Biochemist: A binder must pay for stripping water from any charged group it covers, and this site on Prp, the ribosomal processing cysteine protease of Bacillota, mixes charged side chains with leucines across a helix, a strand and a loop. What chemistry suits such a surface?

The target sequence is: MIKVSVSYRGSSILHLSITGHAMSAKRGQDLVCASVSSIATGALNALDRMVSKACDLTLVKGEDALIEIKVLENGNHDVQIILQTVLAQLETIENQYSKYIHIAKQEV

The starting antibody Fv is: VH: QVQLVQSGAEVKKPGASVKVSCKASGYTFTSSFINWVRQAPGQGLEWMGDIRVSSGYTQYDKKFQGRVTMTRDTSISTAYMELSRLRSDDTAVYYCARELESKVFPTGMDVWGQGTTVTVSS VL: DIQMTQSPSFLSASVGDRVTITCRASQGILRALAWYQQKPEKAPKRLIYAADKLDSGVPSRFSGSGSGTEFTLTISSLQPEDFATYYCQQYLLFPYTFGQGTKLEIK

Predicted structure:
Amino acid sequence: MIKVSVSYRGSSILHLSITGHAMSAKRGQDLVCASVSSIATGALNALDRMVSKACDLTLVKGEDALIEIKVLENGNHDVQIILQTVLAQLETIENQYSKYIHIAKQEV
Amino acid sequence: QVQLVQSGAEVKKPGASVKVSCKASGYTFTSSFINWVRQAPGQGLEWMGDIRVSSGYTQYDKKFQGRVTMTRDTSISTAYMELSRLRSDDTAVYYCARELESKVFPTGMDVWGQGTTVTVSS
Amino acid sequence: DIQMTQSPSFLSASVGDRVTITCRASQGILRALAWYQQKPEKAPKRLIYAADKLDSGVPSRFSGSGSGTEFTLTISSLQPEDFATYYCQQYLLFPYTFGQGTKLEIK
Repeated sequence: MIKVSVSYRGSSILHLSITGHAMSAKRGQDLVCASVSSIATGALNALDRMVSKACDLTLVKGEDALIEIKVLENGNHDVQIILQTVLAQLETIENQYSKYIHIAKQEV
Repeated sequence: QVQLVQSGAEVKKPGASVKVSCKASGYTFTSSFINWVRQAPGQGLEWMGDIRVSSGYTQYDKKFQGRVTMTRDTSISTAYMELSRLRSDDTAVYYCARELESKVFPTGMDVWGQGTTVTVSS
Repeated sequence: DIQMTQSPSFLSASVGDRVTITCRASQGILRALAWYQQKPEKAPKRLIYAADKLDSGVPSRFSGSGSGTEFTLTISSLQPEDFATYYCQQYLLFPYTFGQGTKLEIK
């Protein structure tokens, strides 16, 4: 199962992470993994291109792959637009494939 | 003196299989991925897949999925690539290349083996 | 898959020249780009990783720049041993992909 973790302060996202055992090549999971991987790496590219150095970006490859975005510039509106868009895309995937992806949200 | 030393040249017929070895020395083998890349005569470089040495976890390019198997033996610091159901367009030099693990961001392939020529002909 | 396109495919230059080779990715790859030098019948040798970081033992006349989709390799003063084929390669997403190569020859 792919696990998405989102940490908020008010309406602002401060941290978003994606990890999951579903990165192991299993039937059905491969489709969801490919979709989430595309959304996640698109987010990394968008943040790097549009708001360079506003976030701390981590990507660890392997069977337990991790993508992590830590917001460094609190109050950067472009960062929030990008992250809210990414979250909406991940929620769209979760609505169709809830057996394979779960989004957990917490106030910090 | 990090080094990857590959097995010798092979001549094969269509339909056969080939297994190329890649022996690592001068570093902690289990702290790396081994990538396999091939180069057909007069052509560019083509990535085939990798193996995480610590776990044996593999990823293959879709064009080789079902024909390629990558393995390793950590007791002798050696990685292997096996390609089955060979055809004439599999004629190439096959390289192994080290990629060090990172907990922050991918590092890419830094050290390459000398290459193994595989010729597939009738 | 991410397509990597090099320009030019072929370059003729003289010793002492400054040369620039460009590499374009079909989508953003951050700074996950390497440059390789390959001489005839030899394995590729990595010159640069992370777009602009020089590998140990690589002469300082080699430099890299760029991020996102546009990258360059520059040789500030070409030496006889620099005549080779140069490849860019992205390592952000699987499958890893290479540019088609730039053959650098003596004028």

Structural biologist: The structures and binding effects here, however believable, are computed rather than measured. HC and LC mark the antibody's heavy and light chains, and numbering is sequential along each chain. Each mutant is made from, and compared with, the best design so far, called the reference.

Biochemist: What does HC Tyr57Asn do?

Structural biologist: It is predicted to bind far more weakly. In the reference, this CDR-H2 tyrosine lies against Gly62 and Glu63 in the target's loop. The mutant cannot be placed reliably on the target, so I can only infer that a small amide is a poor substitute for the broad ring.

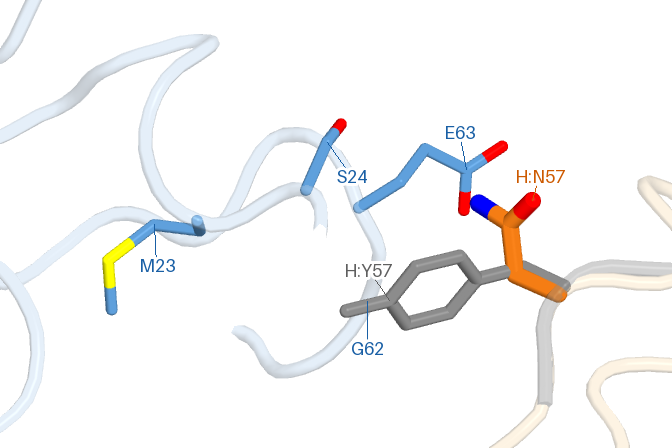
HC Tyr57Asn is overlaid on the reference pose near target Gly62 and Glu63, with the old side chain gray, the new one orange and target residues blue. Dashes in these pictures mark polar contacts in a single prediction; the description keeps to bonds found in a majority of the models.

Biochemist: And HC Val104Tyr, in CDR-H3?

Structural biologist: That mutant is inferior by the score. The valine's backbone hydrogen-bonds to the backbone of Leu59 in the target's strand. Tyrosine could in principle do the same, so its bulky ring may be the difficulty, but the modelled complex is too uncertain to tell.

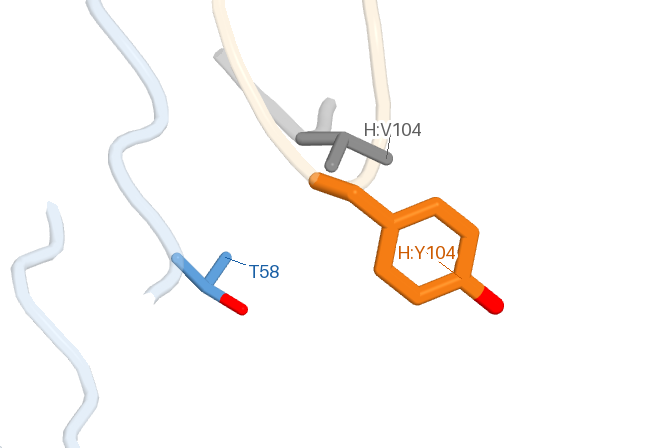
HC Val104Tyr is shown beside target Thr58.

Biochemist: How does HC Pro106Asp fare in the same loop?

Structural biologist: It is predicted to impair binding severely. Proline rests against target Leu59, whereas the mutant has no dependable binding geometry. Aspartate probably puts a charge against a hydrophobic side chain while also loosening a loop that proline restrains.

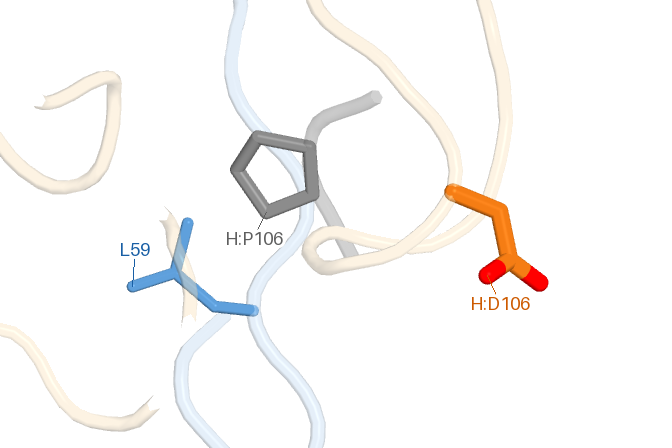
HC Pro106Asp is superimposed on the reference pose beside target Leu59.

Biochemist: What about HC Tyr57Ala?

Structural biologist: Predicted binding is much weaker. A methyl group can hardly cover target Gly62 and Glu63 as the ring does, though the new contacts are uncertain. Since both a polar and a nonpolar small residue lose, the aromatic surface seems to matter.

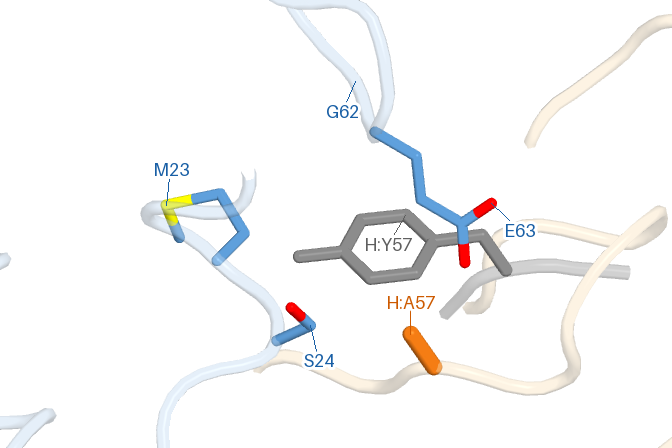
HC Tyr57Ala appears with target Met23, Ser24, Gly62 and Glu63.

Biochemist: On the light chain, what comes of LC Ala32Leu?

Structural biologist: This mutant is predicted to bind more tightly and becomes the reference. Neither alanine nor leucine at this CDR-L1 position keeps a lasting contact with the target, but HC Phe105 now also lies against target Leu57. The larger side chain may support CDR-H3 from within the antibody; direct contacts at the mutated position don't explain the gain.

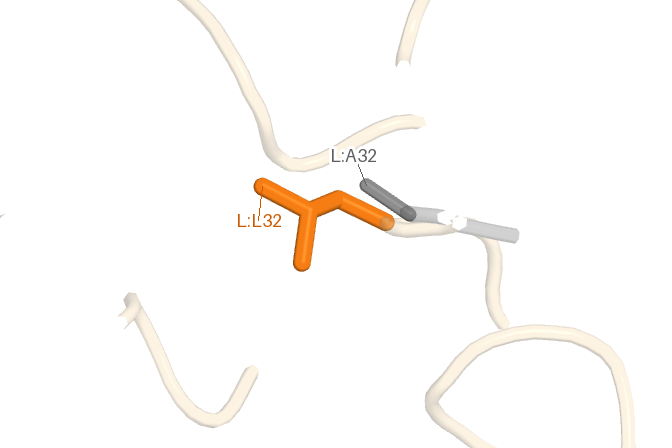
LC Ala32Leu is shown with no target residue near enough to draw.

Biochemist: And adding LC Leu92Phe to that?

Structural biologist: It is predicted to improve binding greatly. Leucine at this CDR-L3 position only grazes target Leu59, while phenylalanine presses against both Leu59 in the strand and Thr41 in the helix. The larger, flat ring plausibly fills space between them and buries more nonpolar surface. The reference now carries LC Leu32 and LC Phe92.

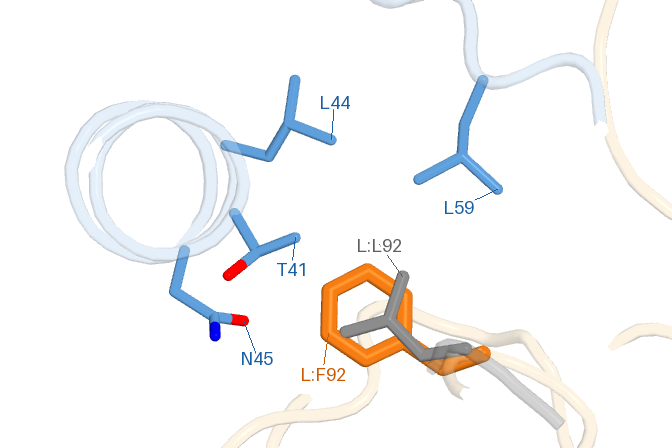
LC Leu92Phe is shown among target Thr41, Leu44, Asn45 and Leu59.

Biochemist: What happens with HC Val104Ile?

Structural biologist: By the score, it is far inferior. Isoleucine keeps valine's backbone hydrogen bond to target Leu59, so the contacts leave the loss unexplained. Even one added carbon can carry a large predicted cost.

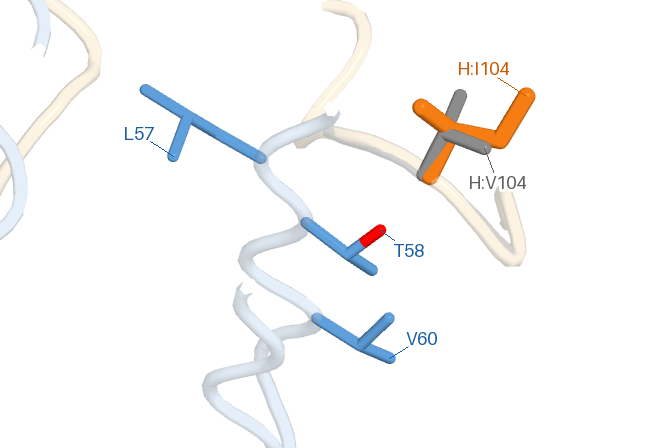
HC Val104Ile appears beside target Leu57, Thr58 and Val60.

Biochemist: And its neighbour, with HC Phe105Ile?

Structural biologist: The mutant is predicted to bind more weakly. In the reference, phenylalanine stretches over target Leu57, Thr58 and Leu59, but isoleucine reaches only Thr58. Losing the hydrophobic contact with both leucines is the likely cost, which suggests that reach and shape matter here as well as greasiness.

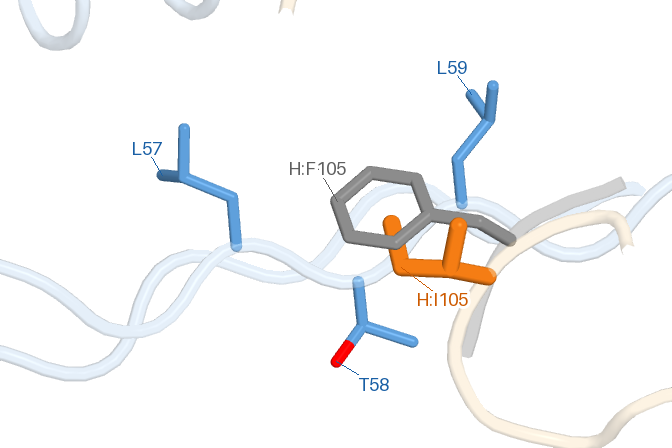
HC Phe105Ile is shown with target Leu57, Thr58 and Leu59.

Biochemist: How does LC Tyr96Trp compare?

Structural biologist: It is predicted to impair binding. This CDR-L3 tyrosine hydrogen-bonds to target Lys61, and tryptophan merely leans against it. A tyrosine hydroxyl can accept a hydrogen bond from an ammonium group, whereas the indole nitrogen is a donor, so the extra surface apparently fails to repay the lost bond.

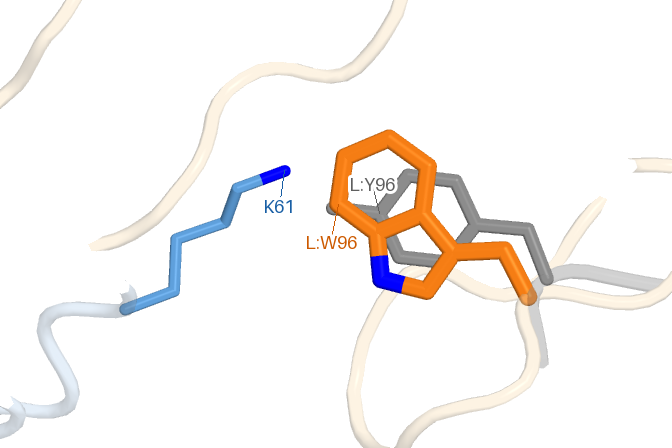
LC Tyr96Trp is shown next to target Lys61.

Biochemist: What is the effect of LC Gly28Thr?

Structural biologist: Much weaker binding is predicted. The backbone of this CDR-L1 glycine hydrogen-bonds to Asn45 on the target's helix, and with threonine no trustworthy arrangement emerges. A branched side chain might crowd the helix or resist the backbone shape that glycine allows.

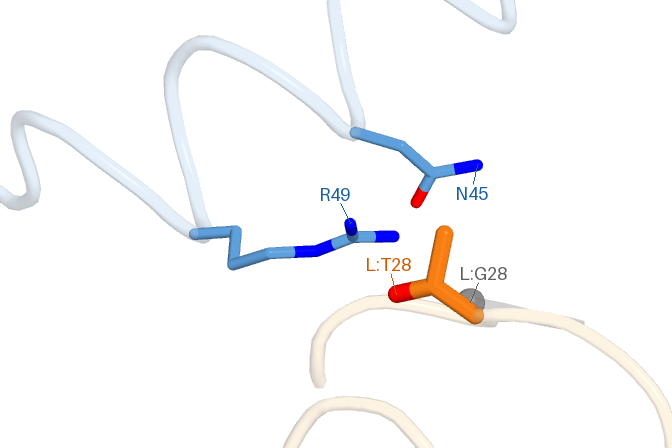
LC Gly28Thr is laid over the reference pose near target Asn45 and Arg49.

Biochemist: And LC Gly28Gln at that position?

Structural biologist: It too is far inferior by the score. Its placement is uncertain, so I cannot say whether the bond to target Asn45 survives. Glutamine is flexible and unbranched near the backbone, which points away from branching alone: the position may have little tolerance for a side chain.

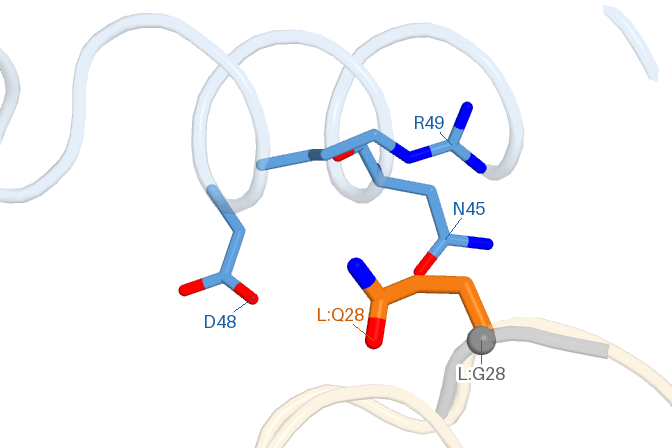
LC Gly28Gln is overlaid on the reference pose near target Asn45, Asp48 and Arg49.

Biochemist: In CDR-H1, what does HC Phe33Ile do?

Structural biologist: The mutation is predicted to impair binding. Phenylalanine covers target Lys61 and Gly62, while isoleucine makes no persistent contact, and the salt bridges from HC Asp50 and HC Glu99 to Lys61 disappear. In their place, HC Arg52 hydrogen-bonds to that lysine's backbone, the LC Tyr91 backbone also bonds to the lysine, and LC Tyr96 settles against it. These gains seem insufficient, and I infer that the ring helps hold the lysine toward its acidic partners.

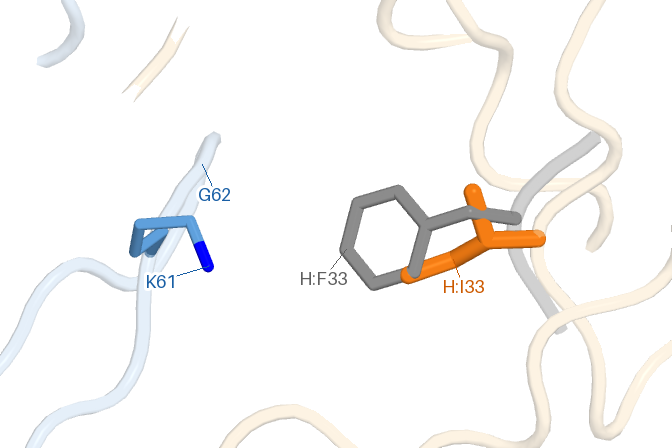
HC Phe33Ile appears with target Lys61 and Gly62.

Biochemist: What about HC Glu99Trp?

Structural biologist: That mutant is predicted to bind far more weakly. The CDR-H3 glutamate touches target Lys61 and forms a salt bridge with it. No reliable complex is available for tryptophan, but it removes a complementary charge and probably crowds the lysine too.

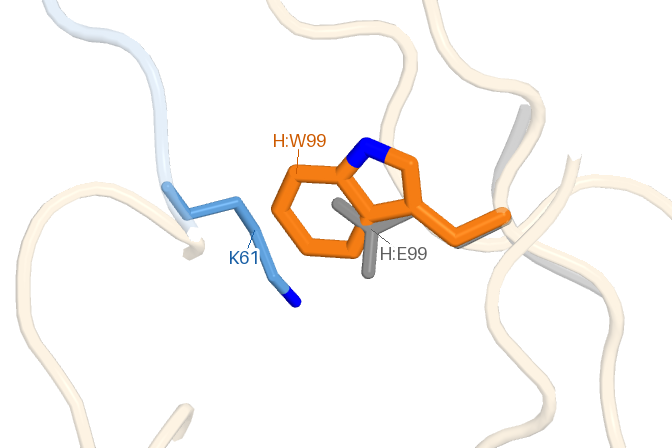
HC Glu99Trp is superimposed on the reference pose beside target Lys61.

Biochemist: How does LC Ile29Tyr turn out?

Structural biologist: It is inferior by the score, and by a wide margin. This CDR-L1 isoleucine only brushes target Asn45, and the mutant's position on the target is unresolved. Residues here commonly point inward to support the loop, so tyrosine may distort it, although the contacts alone don't establish a cause.

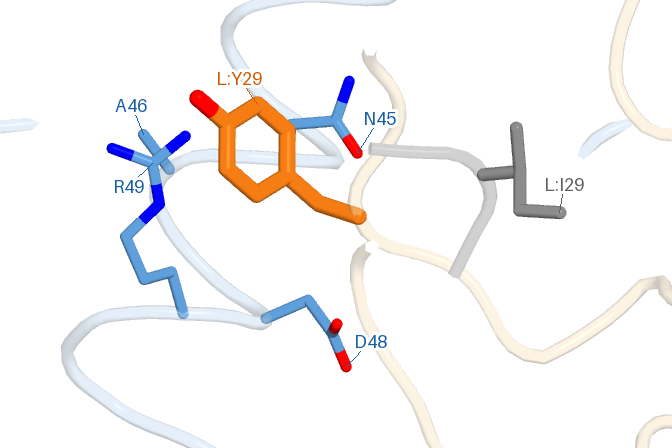
LC Ile29Tyr is laid over the reference pose near target Asn45, Ala46, Asp48 and Arg49.

Biochemist: And LC Tyr96Arg?

Structural biologist: It is predicted to impair binding sharply. The tyrosine that hydrogen-bonds to target Lys61 gives way to a positive charge. Repulsion is a reasonable guess, given no credible geometry for the mutant. Like tryptophan, arginine lacks a side-chain oxygen to offer the lysine.

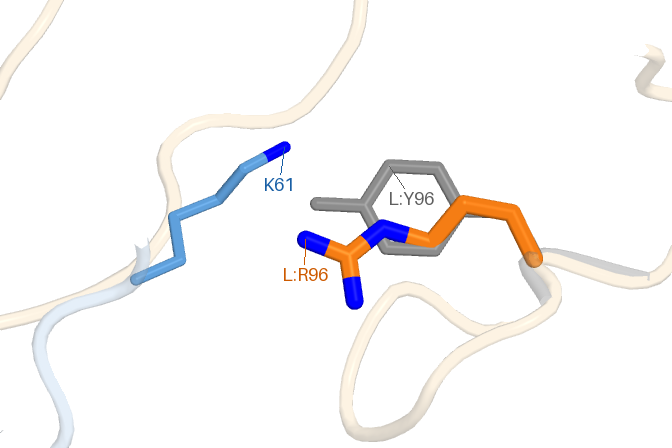
LC Tyr96Arg is overlaid on the reference pose next to target Lys61.

Biochemist: What does HC Val104Lys do?

Structural biologist: It is predicted to bind more tightly and becomes the reference. Lysine keeps the backbone hydrogen bond to target Leu59, and adds a salt bridge to target Asp56 and hydrogen bonds to target Thr58 and the Leu57 backbone. A long, flexible chain with a charged tip seems to suit these polar groups better than valine, isoleucine or tyrosine does.

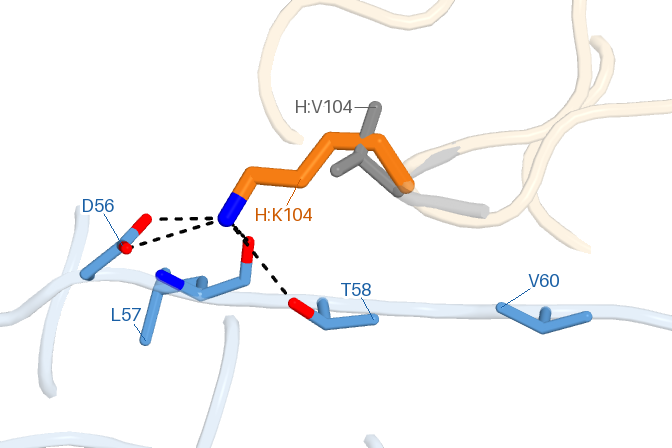
HC Val104Lys is shown with target Asp56, Leu57, Thr58 and Val60.

Biochemist: Which design is best overall?

Structural biologist: The one combining LC Ala32Leu, LC Leu92Phe and HC Val104Lys. It is predicted to bind far more tightly than the starting antibody, and its interface is modelled with confidence.

Its sequence is: VH: QVQLVQSGAEVKKPGASVKVSCKASGYTFTSSFINWVRQAPGQGLEWMGDIRVSSGYTQYDKKFQGRVTMTRDTSISTAYMELSRLRSDDTAVYYCARELESKKFPTGMDVWGQGTTVTVSS VL: DIQMTQSPSFLSASVGDRVTITCRASQGILRLLAWYQQKPEKAPKRLIYAADKLDSGVPSRFSGSGSGTEFTLTISSLQPEDFATYYCQQYFLFPYTFGQGTKLEIK

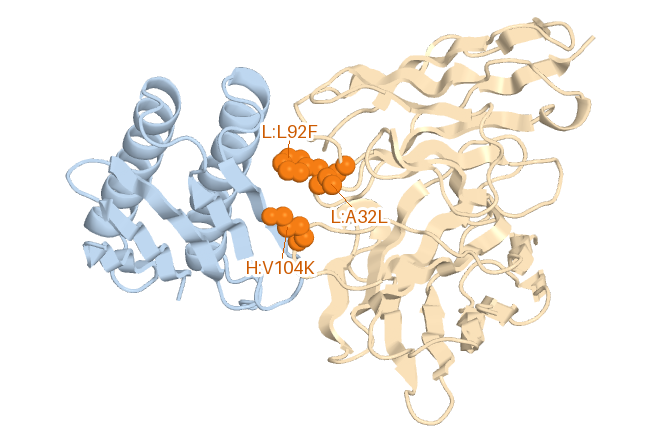
The whole final complex shows the target in pale blue and the antibody in pale orange, with LC Ala32Leu, LC Leu92Phe and HC Val104Lys as orange spheres.

Biochemist: So what does this target want from a binder?

Structural biologist: At the target's loop, the predictions favor surrounding Lys61 with carboxylates from HC Asp50 and HC Glu99, a hydroxyl from LC Tyr96, and rings from HC Phe33 and LC Phe94. HC Tyr57 covers target Ala22, Gly62 and Glu63, while HC Arg52 pairs with target Glu63 and Asp64.

Along the strand, they favor HC Lys104, which joins backbone pairing to a salt bridge, and nonpolar cover for the target's leucines from HC Phe105 and HC Pro106, perhaps helped indirectly by LC Leu32. The ring of LC Phe92 spans strand and helix. On the helix, LC Gly28 bonds to target Asn45, and LC Leu30 meets target Leu44 and Asp48. The case for HC Asp50, HC Arg52, LC Leu30 and LC Phe94 rests on modelled contacts alone.

The predictions argue against shrinking HC Tyr57, trading HC Phe33 or HC Phe105 for isoleucine, and replacing the polar partners of target Lys61 with bulk or positive charge. They also disfavor an acid in place of HC Pro106, larger hydrophobic residues at HC position 104, and enlarging LC Gly28 or LC Ile29.